Student: The target is an F-box associated domain-containing protein from fabids.

Target sequence: MPVICNGAIHFISDCYSYLTEDSTYFRPYIMSHGITNGNDEDESVETKFLRVPKEARRGSHDDSCHMNIFKWGEVVGYQTICLVRLRKRVFTVWILTNYESSSWRRFMKVRVKGMGLVEQNPVIKGFTVLNGDLVFATKKKIIFVHAKLVPKVCVLIFN

Starting minibinder: MSFDLDDLKDFDDSSDDNGDGFVVRTSDGGKPKKLDSYDDFKDELEKKIDEYSSDPSSSMSVSFYSDDDYSYLVVRLSSSSGSSVRLSARIRN

Here is the predicted structure of the unmutated complex.
């Protein structure tokens, strides 16, 4: 899902894997494509690359690894980007804290098996960020994990 | 996780704001119920899931999507008796 932030449109991509056999250091990455204001013909539209968190680059070639970016929303007057990774049934959420340096802060880490699920290997059908929550679904459950309050986990179970 | 553009029609009549919205629509054709907050939405969703989950013929569908301005959660619950409910949340990014 593209994210518009800081006058640019952003996409998460792993296309560098074909350029280097073992270069997990650059994969995945975020492509930033500038959005031109007005009719200034002298200014070219720039494509830049943001590095993802170093931890997120490890194991990114794993078939069970899924990543997406989301707009975090407006907190303390700033709109920023968050990166959500699902790998080996663990969610990790990072928030971009400095756009120019590609600096990230790890915001939360959630182990799916710790959510009181009865399935031994639940299949995650989807996930998003909604109102400061990590929200994900299995076949029978919707789980809301609130980032600011570690013990506030709302699990809604459909039998 | 299917997405249906009709799920978003619950928010089309809200021309007076561009903020968060929480709507519950039942199969009885009645007027959609607007909820005041995200917490109220989660409470109502829990109640409806509990009601439908007591019937083993019931089903649940969950859809996530977002655009530049909003993130959405749509939950559909239905039973073989023909009753259904759709709970929709729109939250500004």
């Amino acid at each position: 899902m593209p994210v518009i932030c800081n006058g640019a449109i952003h996409f998460i991509s792993d296309c560098y894997s074909y350029l280097t056999e073992d270069s997990t250091y650059f994969r995945p990455y975020i492509m930033s494509h500038g959005i031109t204001n007005g009719n200034d013909e002298d200014e070219s539209v720039e494509t830049k690359f943001l590095r993802v968190p170093k931890e997120a680059r490890r194991g990114s070639h794993d078939d069970s690894c899924h990543m997406n970016i989301f707009k975090w929303g407006e907190v303390v007057g700033y709109q920023t980007i968050c990166l959500v990774r699902l790998r080996k049934r663990v969610f990790t959420v990072w928030i971009l804290t400095n756009y120019e340096s590609s600096s990230w802060r790890r915001f939360m880490k959630v182990r799916v098996k710790g959510m009181g699920l009865v399935e031994q290997n639940p299949v995650i059908k989807g996930f998003t960020v909604l109102n400061g929550d990590l929200v994900f679904a299995t076949k029978k459950k919707i789980i809301f994990v609130h980032a600011k309050l570690v013990p506030k986990v709302c699990v809604l179970i459909f039998n | 996780m299917s997405f249906d553009l009709d799920d978003l029609k619950d928010f089309d009549d809200s021309s007076d704001d561009n903020g968060d919205g929480f709507v519950v629509r039942t199969s009885d054709g009645g007027k959609p119920k607007k909820l005041d907050s995200y917490d109220d939405f989660k409470d109502e969703l829990e109640k409806k899931i509990d009601e439908y989950s007591s019937d083993p013929s019931s089903s649940m569908s969950v859809s996530f999507y977002s655009d530049d301005d909003y993130s959405y959660l749509v939950v559909r619950l239905s039973s073989s008796s023909g009753s259904s409910v759709r709970l929709s949340a729109r939250i500004r990014n």

All structures and binding outcomes here come from computation, not measurement.

Will the target be bound less tightly after mutating the binder's L to Y at position 73 and I to L at position 91?

Tutor: Yes, much less tightly, the prediction says. In the template, the best design so far, strand residue L73 rests against the target's L130 and F144, while I91 on the next strand meets target L130 and N131. The variant has no reliable binding pose. A bulky ring with a hydroxyl may suit this greasy patch poorly, but either mutation could be responsible. Neither is kept.

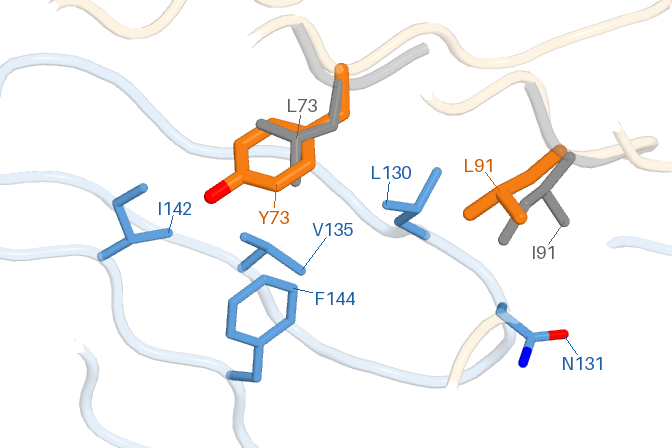
L73Y and I91L near target L130, N131 and F144, overlaid on the template's pose, with old side chains gray, new ones orange and target residues blue. Only one of the repeated predictions is pictured each time, with dashes for its possible hydrogen bonds; the text follows the consensus of the predictions, so the two can differ.

Student: How would Y to D at position 38 change engagement with the target?

Tutor: It greatly weakens predicted engagement, so we keep Y38. From the binder's second helix, it contacts target L130, N131, D133 and F144, and hydrogen-bonds to D133. With aspartate, no convincing complex emerges. Losing the ring and putting a negative charge near D133 probably both hurt.

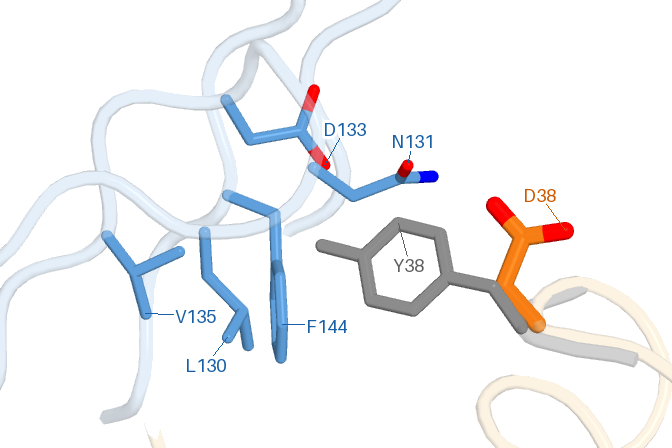
Y38D overlaid on the template's pose, beside target L130, N131, D133 and F144.

Student: Are L to F at position 73 and N to V at position 93 expected to increase affinity?

Tutor: No; little change is expected, and the template stays. F73 still touches target L130 and trades F144 for V135 and I142. At the binder's tail, V93 makes a backbone hydrogen bond to target K71, which N93 leans against. Elsewhere, binder F64, D68 and I91 lose touch with target V135, I4 and N131, respectively, so gains and losses may cancel.

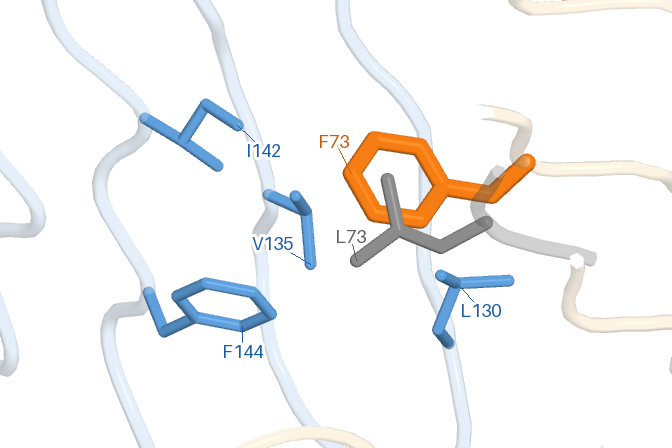
L73F among target L130, V135, I142 and F144.

Student: Will G to A at position 21 and I to T at position 91 let the binder engage more strongly?

Tutor: No, about as strongly in the model, so neither is adopted. Position 21, in the first strand, has no lasting target contact either way. T91 branches close to the backbone like isoleucine, still meets target L130 and N131, and adds a hydrogen bond to N131's backbone. Meanwhile, binder D68 slips from target I4, and binder N93 from target K71.

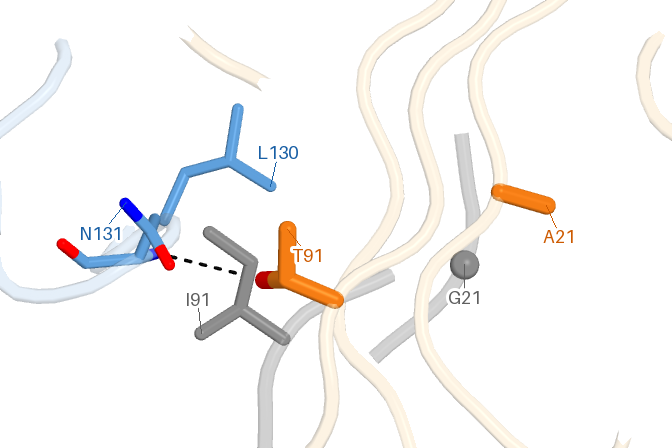
I91T and G21A, with target L130 and N131.

Student: Is D to K at position 50 harmful or helpful to the complex?

Tutor: Neither; it is predicted to be roughly neutral, and we leave it out. This position is on the second helix, but neither side chain holds a contact with the target, which probably explains why reversing the charge matters so little.

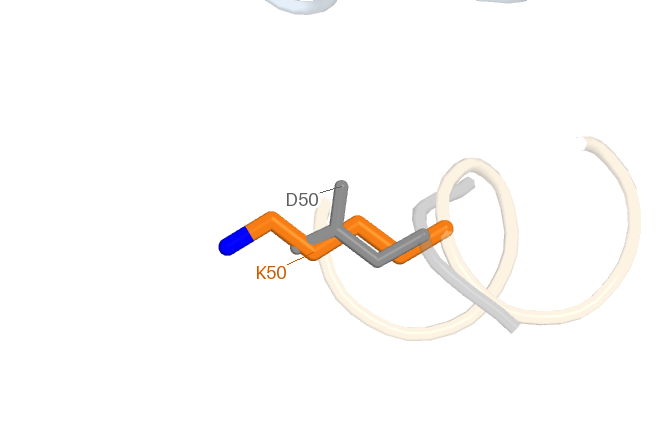
D50K, with no target residue near enough to draw.

Student: Will the target be bound less tightly after L to R at position 45 and I to E at position 49?

Tutor: Yes, predicted binding is far weaker, and both are dropped. On the second helix, L45 lies against target F144 and L156, and I49 against L156 and F158. The variant finds no dependable pose. Burying charges against that hydrophobic surface is probably costly, though I cannot divide the blame.

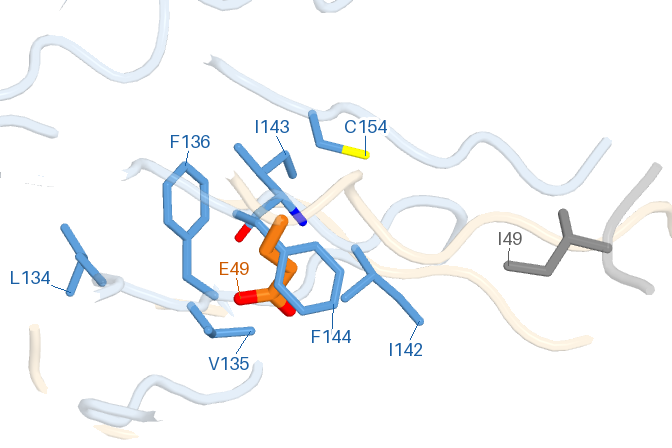
I49E overlaid on the template's pose, with target residues including I142 and F144.

Student: How would K to A at position 42 and E to I at position 46 change engagement?

Tutor: They sharply weaken it in the prediction, so the template stands. On the same helix, K42 forms a salt bridge with target D133 and touches F144, while E46 touches target L156. With both replaced, the pose becomes uncertain. Alanine cannot make the salt bridge, a plausible cause, but I46 may also contribute.

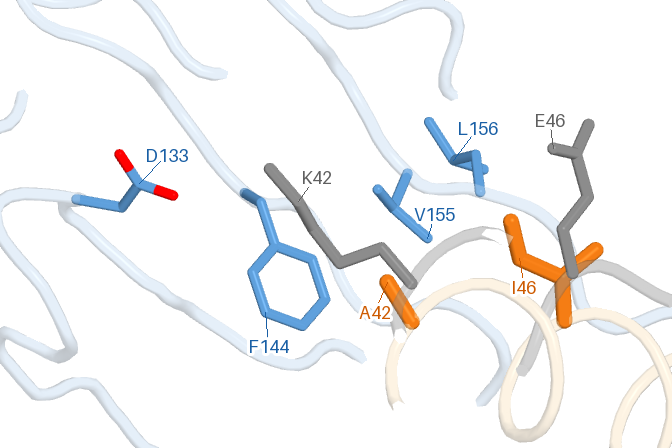
K42A and E46I near target D133, F144 and L156.

Student: Are M to Y at position 1 and M to Y at position 60 expected to increase affinity?

Tutor: No; a decrease is expected, and neither is kept. The binder's first residue makes no steady contact in either form. M60, on the third strand, meets target K140, I142 and F158. Y60 keeps I142 and F158 and exchanges K140 for K139 and L156, while binder E46 loses target L156 and binder V62 loses target A137. The rigid ring may crowd neighbors that flexible methionine accommodates.

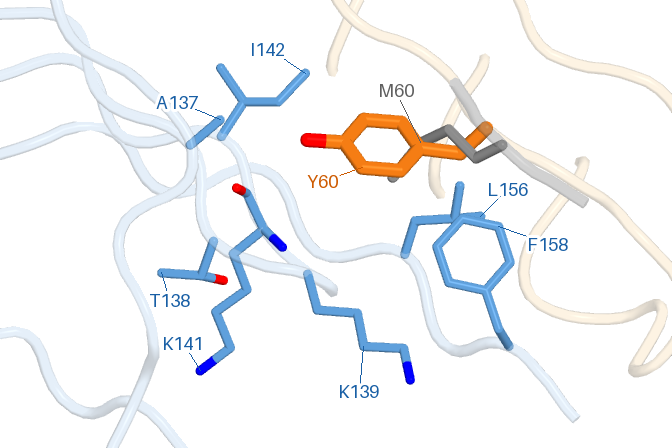
M60Y beside target K139, I142, L156 and F158.

Student: Will I to L at position 91, on its own, let the binder engage more strongly?

Tutor: No, less strongly by prediction, so I91 stays. Both side chains touch target L130 and N131, so the contacts don't explain it. Isoleucine and threonine branch near the backbone, which suits a strand, and leucine does not. The drop is smaller than in the first round, suggesting that Y73 adds harm there.

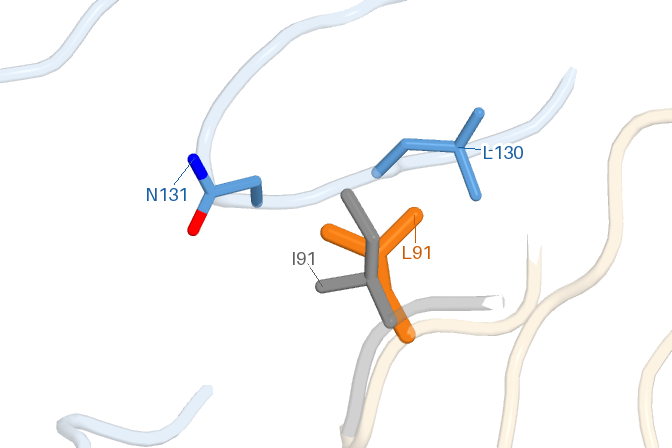
I91L next to target L130 and N131.

Student: Is D to S at position 68 harmful or helpful?

Tutor: Helpful, according to the model, and S68 enters the template. In a binder loop, D68 touches target I4 and forms a salt bridge with target K71. Serine keeps I4 and gives up the bridge, so the contacts alone don't explain the gain. Perhaps a small, uncharged residue is easier to accommodate beside hydrophobic I4.

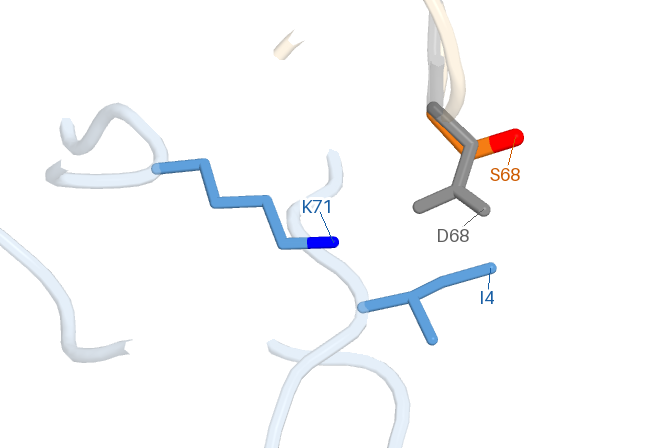
D68S with target I4 and K71.

Student: Will the target be bound less tightly after D to K at position 6 and S to Q at position 66?

Tutor: No, it is predicted to be bound more tightly, and both mutations join the template. Position 6, on the first helix, stays off the interface. On the third strand, S66 touches target M1, whereas the longer Q66 reaches target F70 and hydrogen-bonds to the backbone of target K71. Binder S68 also gains a backbone hydrogen bond to K71. Glutamine is the likelier contributor, though it is not tested alone.

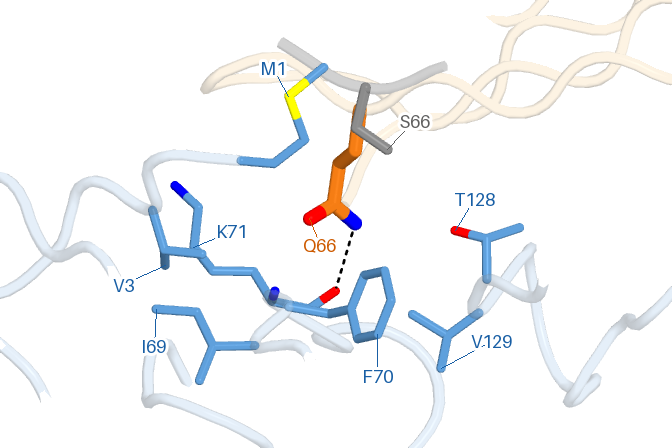
S66Q near target M1, F70 and K71.

Student: How would Y to F at position 38 change engagement?

Tutor: It weakens modelled engagement, so tyrosine remains. F38 still lies against target L130, N131 and F144, but loses contact with D133, including the hydrogen bond. Only the hydroxyl differs, which suggests that this bond is useful. The much larger loss with aspartate suggests the ring matters too.

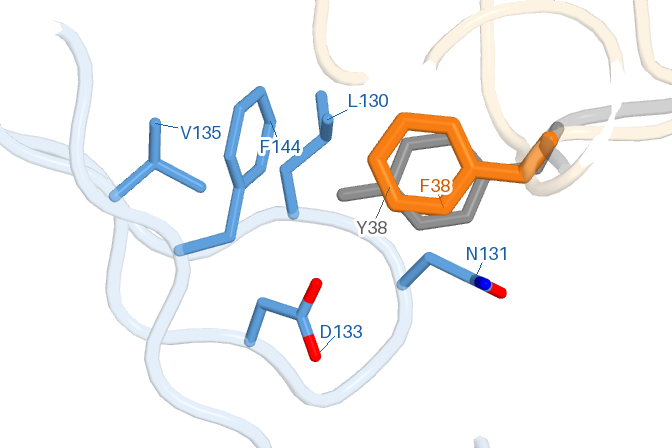
Y38F beside target L130, N131, D133 and F144.

Student: Are E to K at position 46 and I to V at position 49 expected to increase affinity?

Tutor: No; about the same affinity is expected, and the template is unchanged. K46 touches target L156 as glutamate does, so charge seems unimportant there. The shorter V49 keeps target F158 but loses L156, while binder L45 picks up target F144. This tolerance at position 46 casts more suspicion on K42A in the earlier pair, without settling it.

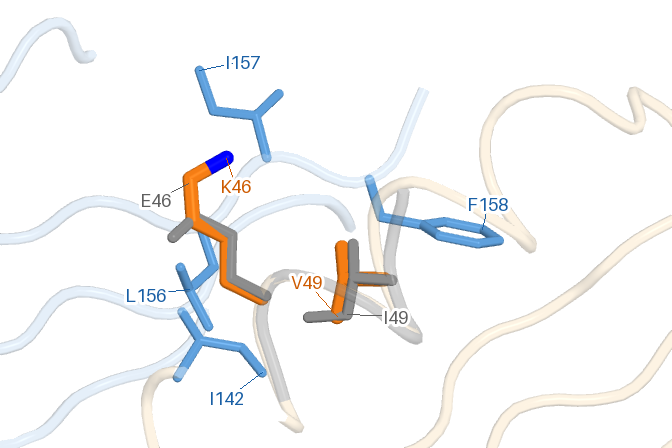
I49V and E46K near target L156 and F158.

Student: Will Y to L at position 38 and F to Y at position 64 let the binder engage more strongly?

Tutor: No, far less strongly in the prediction, and both are discarded. L38 retains only target N131, losing L130, D133 and F144. On the third strand, F64 covers target G126, F127, T128, V135, F136 and A137, while Y64 loses V135 through A137. Binder I49 also leaves target L156, and binder S53 and S71 lose hydrogen bonds to the backbone of target N159 and V129, respectively. Leucine probably fills its site poorly, and the added hydroxyl may not fit at 64.

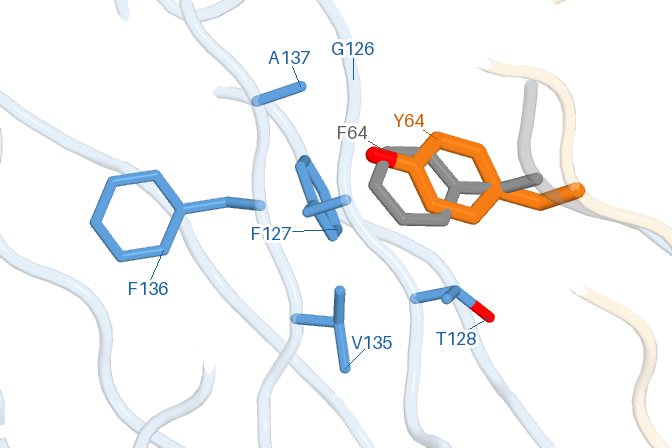
F64Y against target G126 through T128 and V135 through A137.

Student: Are F to L at position 64 and I to L at position 91 harmful or helpful?

Tutor: Very harmful, as computed, so the template holds. L64 keeps most of phenylalanine's contacts but misses target A137, and L91 still touches target L130 and N131. Binder S68 loses its backbone hydrogen bond to target K71. I91L alone is already unfavorable on an earlier template, but the larger drop here suggests that the flat ring at 64 also matters.

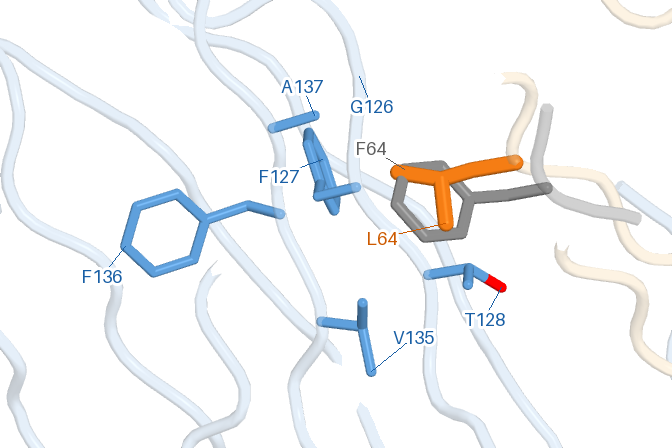
F64L with target G126 through T128 and V135 through A137.

Student: Will the target be bound less tightly after L to M at position 45 and Q to E at position 66?

Tutor: Yes, far less tightly in the model, and neither is retained. M45 keeps target L156 and adds F144. E66, however, loses target F70 and the hydrogen bond to K71, only grazing target M1. Binder S68 loses target I4 and K71, and binder F64 loses target F127. Unlike glutamine, charged glutamate cannot donate a hydrogen bond to a backbone carbonyl, making it the likelier cause.

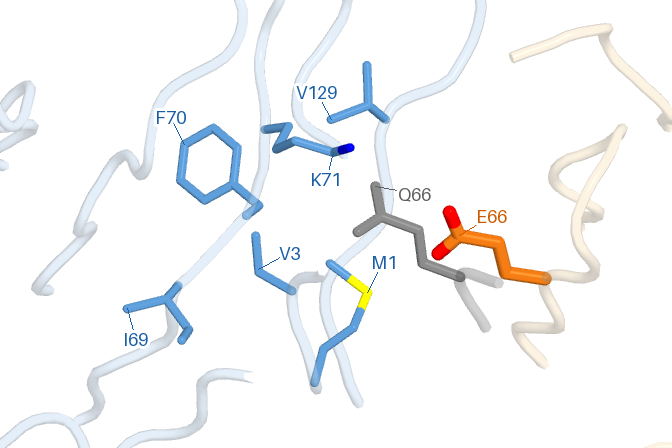
Q66E near target M1, F70 and K71.

Student: How would S to D at position 61 and S to N at position 71 change engagement?

Tutor: They strengthen predicted engagement, and both go into the template. Position 61, on the third strand, has no stable target contact before or after. On the fourth strand, binder S71 hydrogen-bonds to the backbone of target V129, and N71 bonds to the backbones of both V129 and target K71. Binder Q66 shifts its hydrogen bond from target K71 to the backbone of I69. Asparagine's amide can both donate and accept, which may explain the gain, though D61 could contribute.

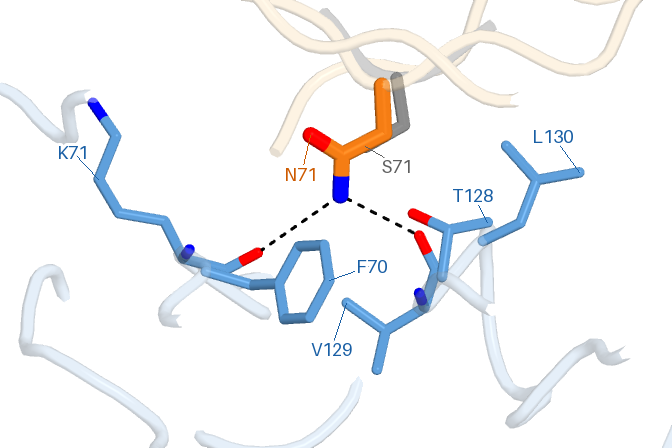
S71N near target K71 and V129.

Student: Which design is best overall, and what does this target want?

Tutor: The best is this template, with a confidently modelled interface and predicted binding far better than the start. It carries D to K at position 6, S to D at 61, S to Q at 66, D to S at 68 and S to N at 71.

Final sequence: MSFDLKDLKDFDDSSDDNGDGFVVRTSDGGKPKKLDSYDDFKDELEKKIDEYSSDPSSSMDVSFYQDSDYNYLVVRLSSSSGSSVRLSARIRN

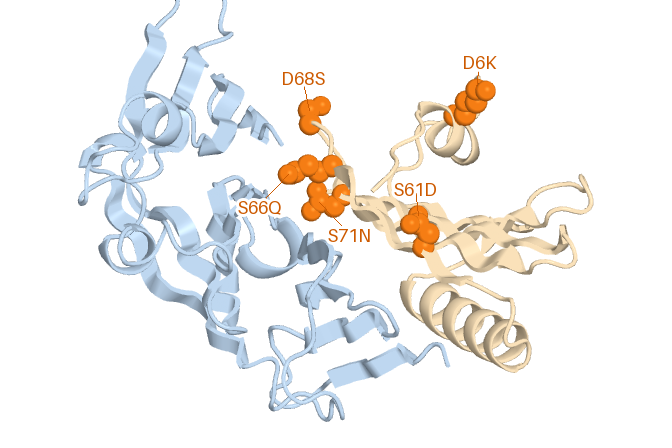
The final complex, with the target pale blue, the binder pale orange and side chains that differ from the start as orange spheres.

Tutor: The predictions favor a hydrophobic core over the target's strands. Binder L45, I49 and M60 cover the patch around target I142, L156 and F158, F64 lies across G126 to T128 and V135 to A137, and L73 and I91 meet L130. Beside that core, they favor binder Y38, with both ring and hydroxyl, and probably K42, as partners for target D133. Near target I69 to K71, they favor uncharged polar residues: a small serine at binder position 68, and amides at 66 and 71 that reach the target's backbone.

They disfavor losing the tyrosine at 38, leucine at 91, and acidic residues at 66 or 68. From paired mutations, with less certainty, they also argue against charges at 45 and 49, tyrosine at 60 or 73, and replacing F64.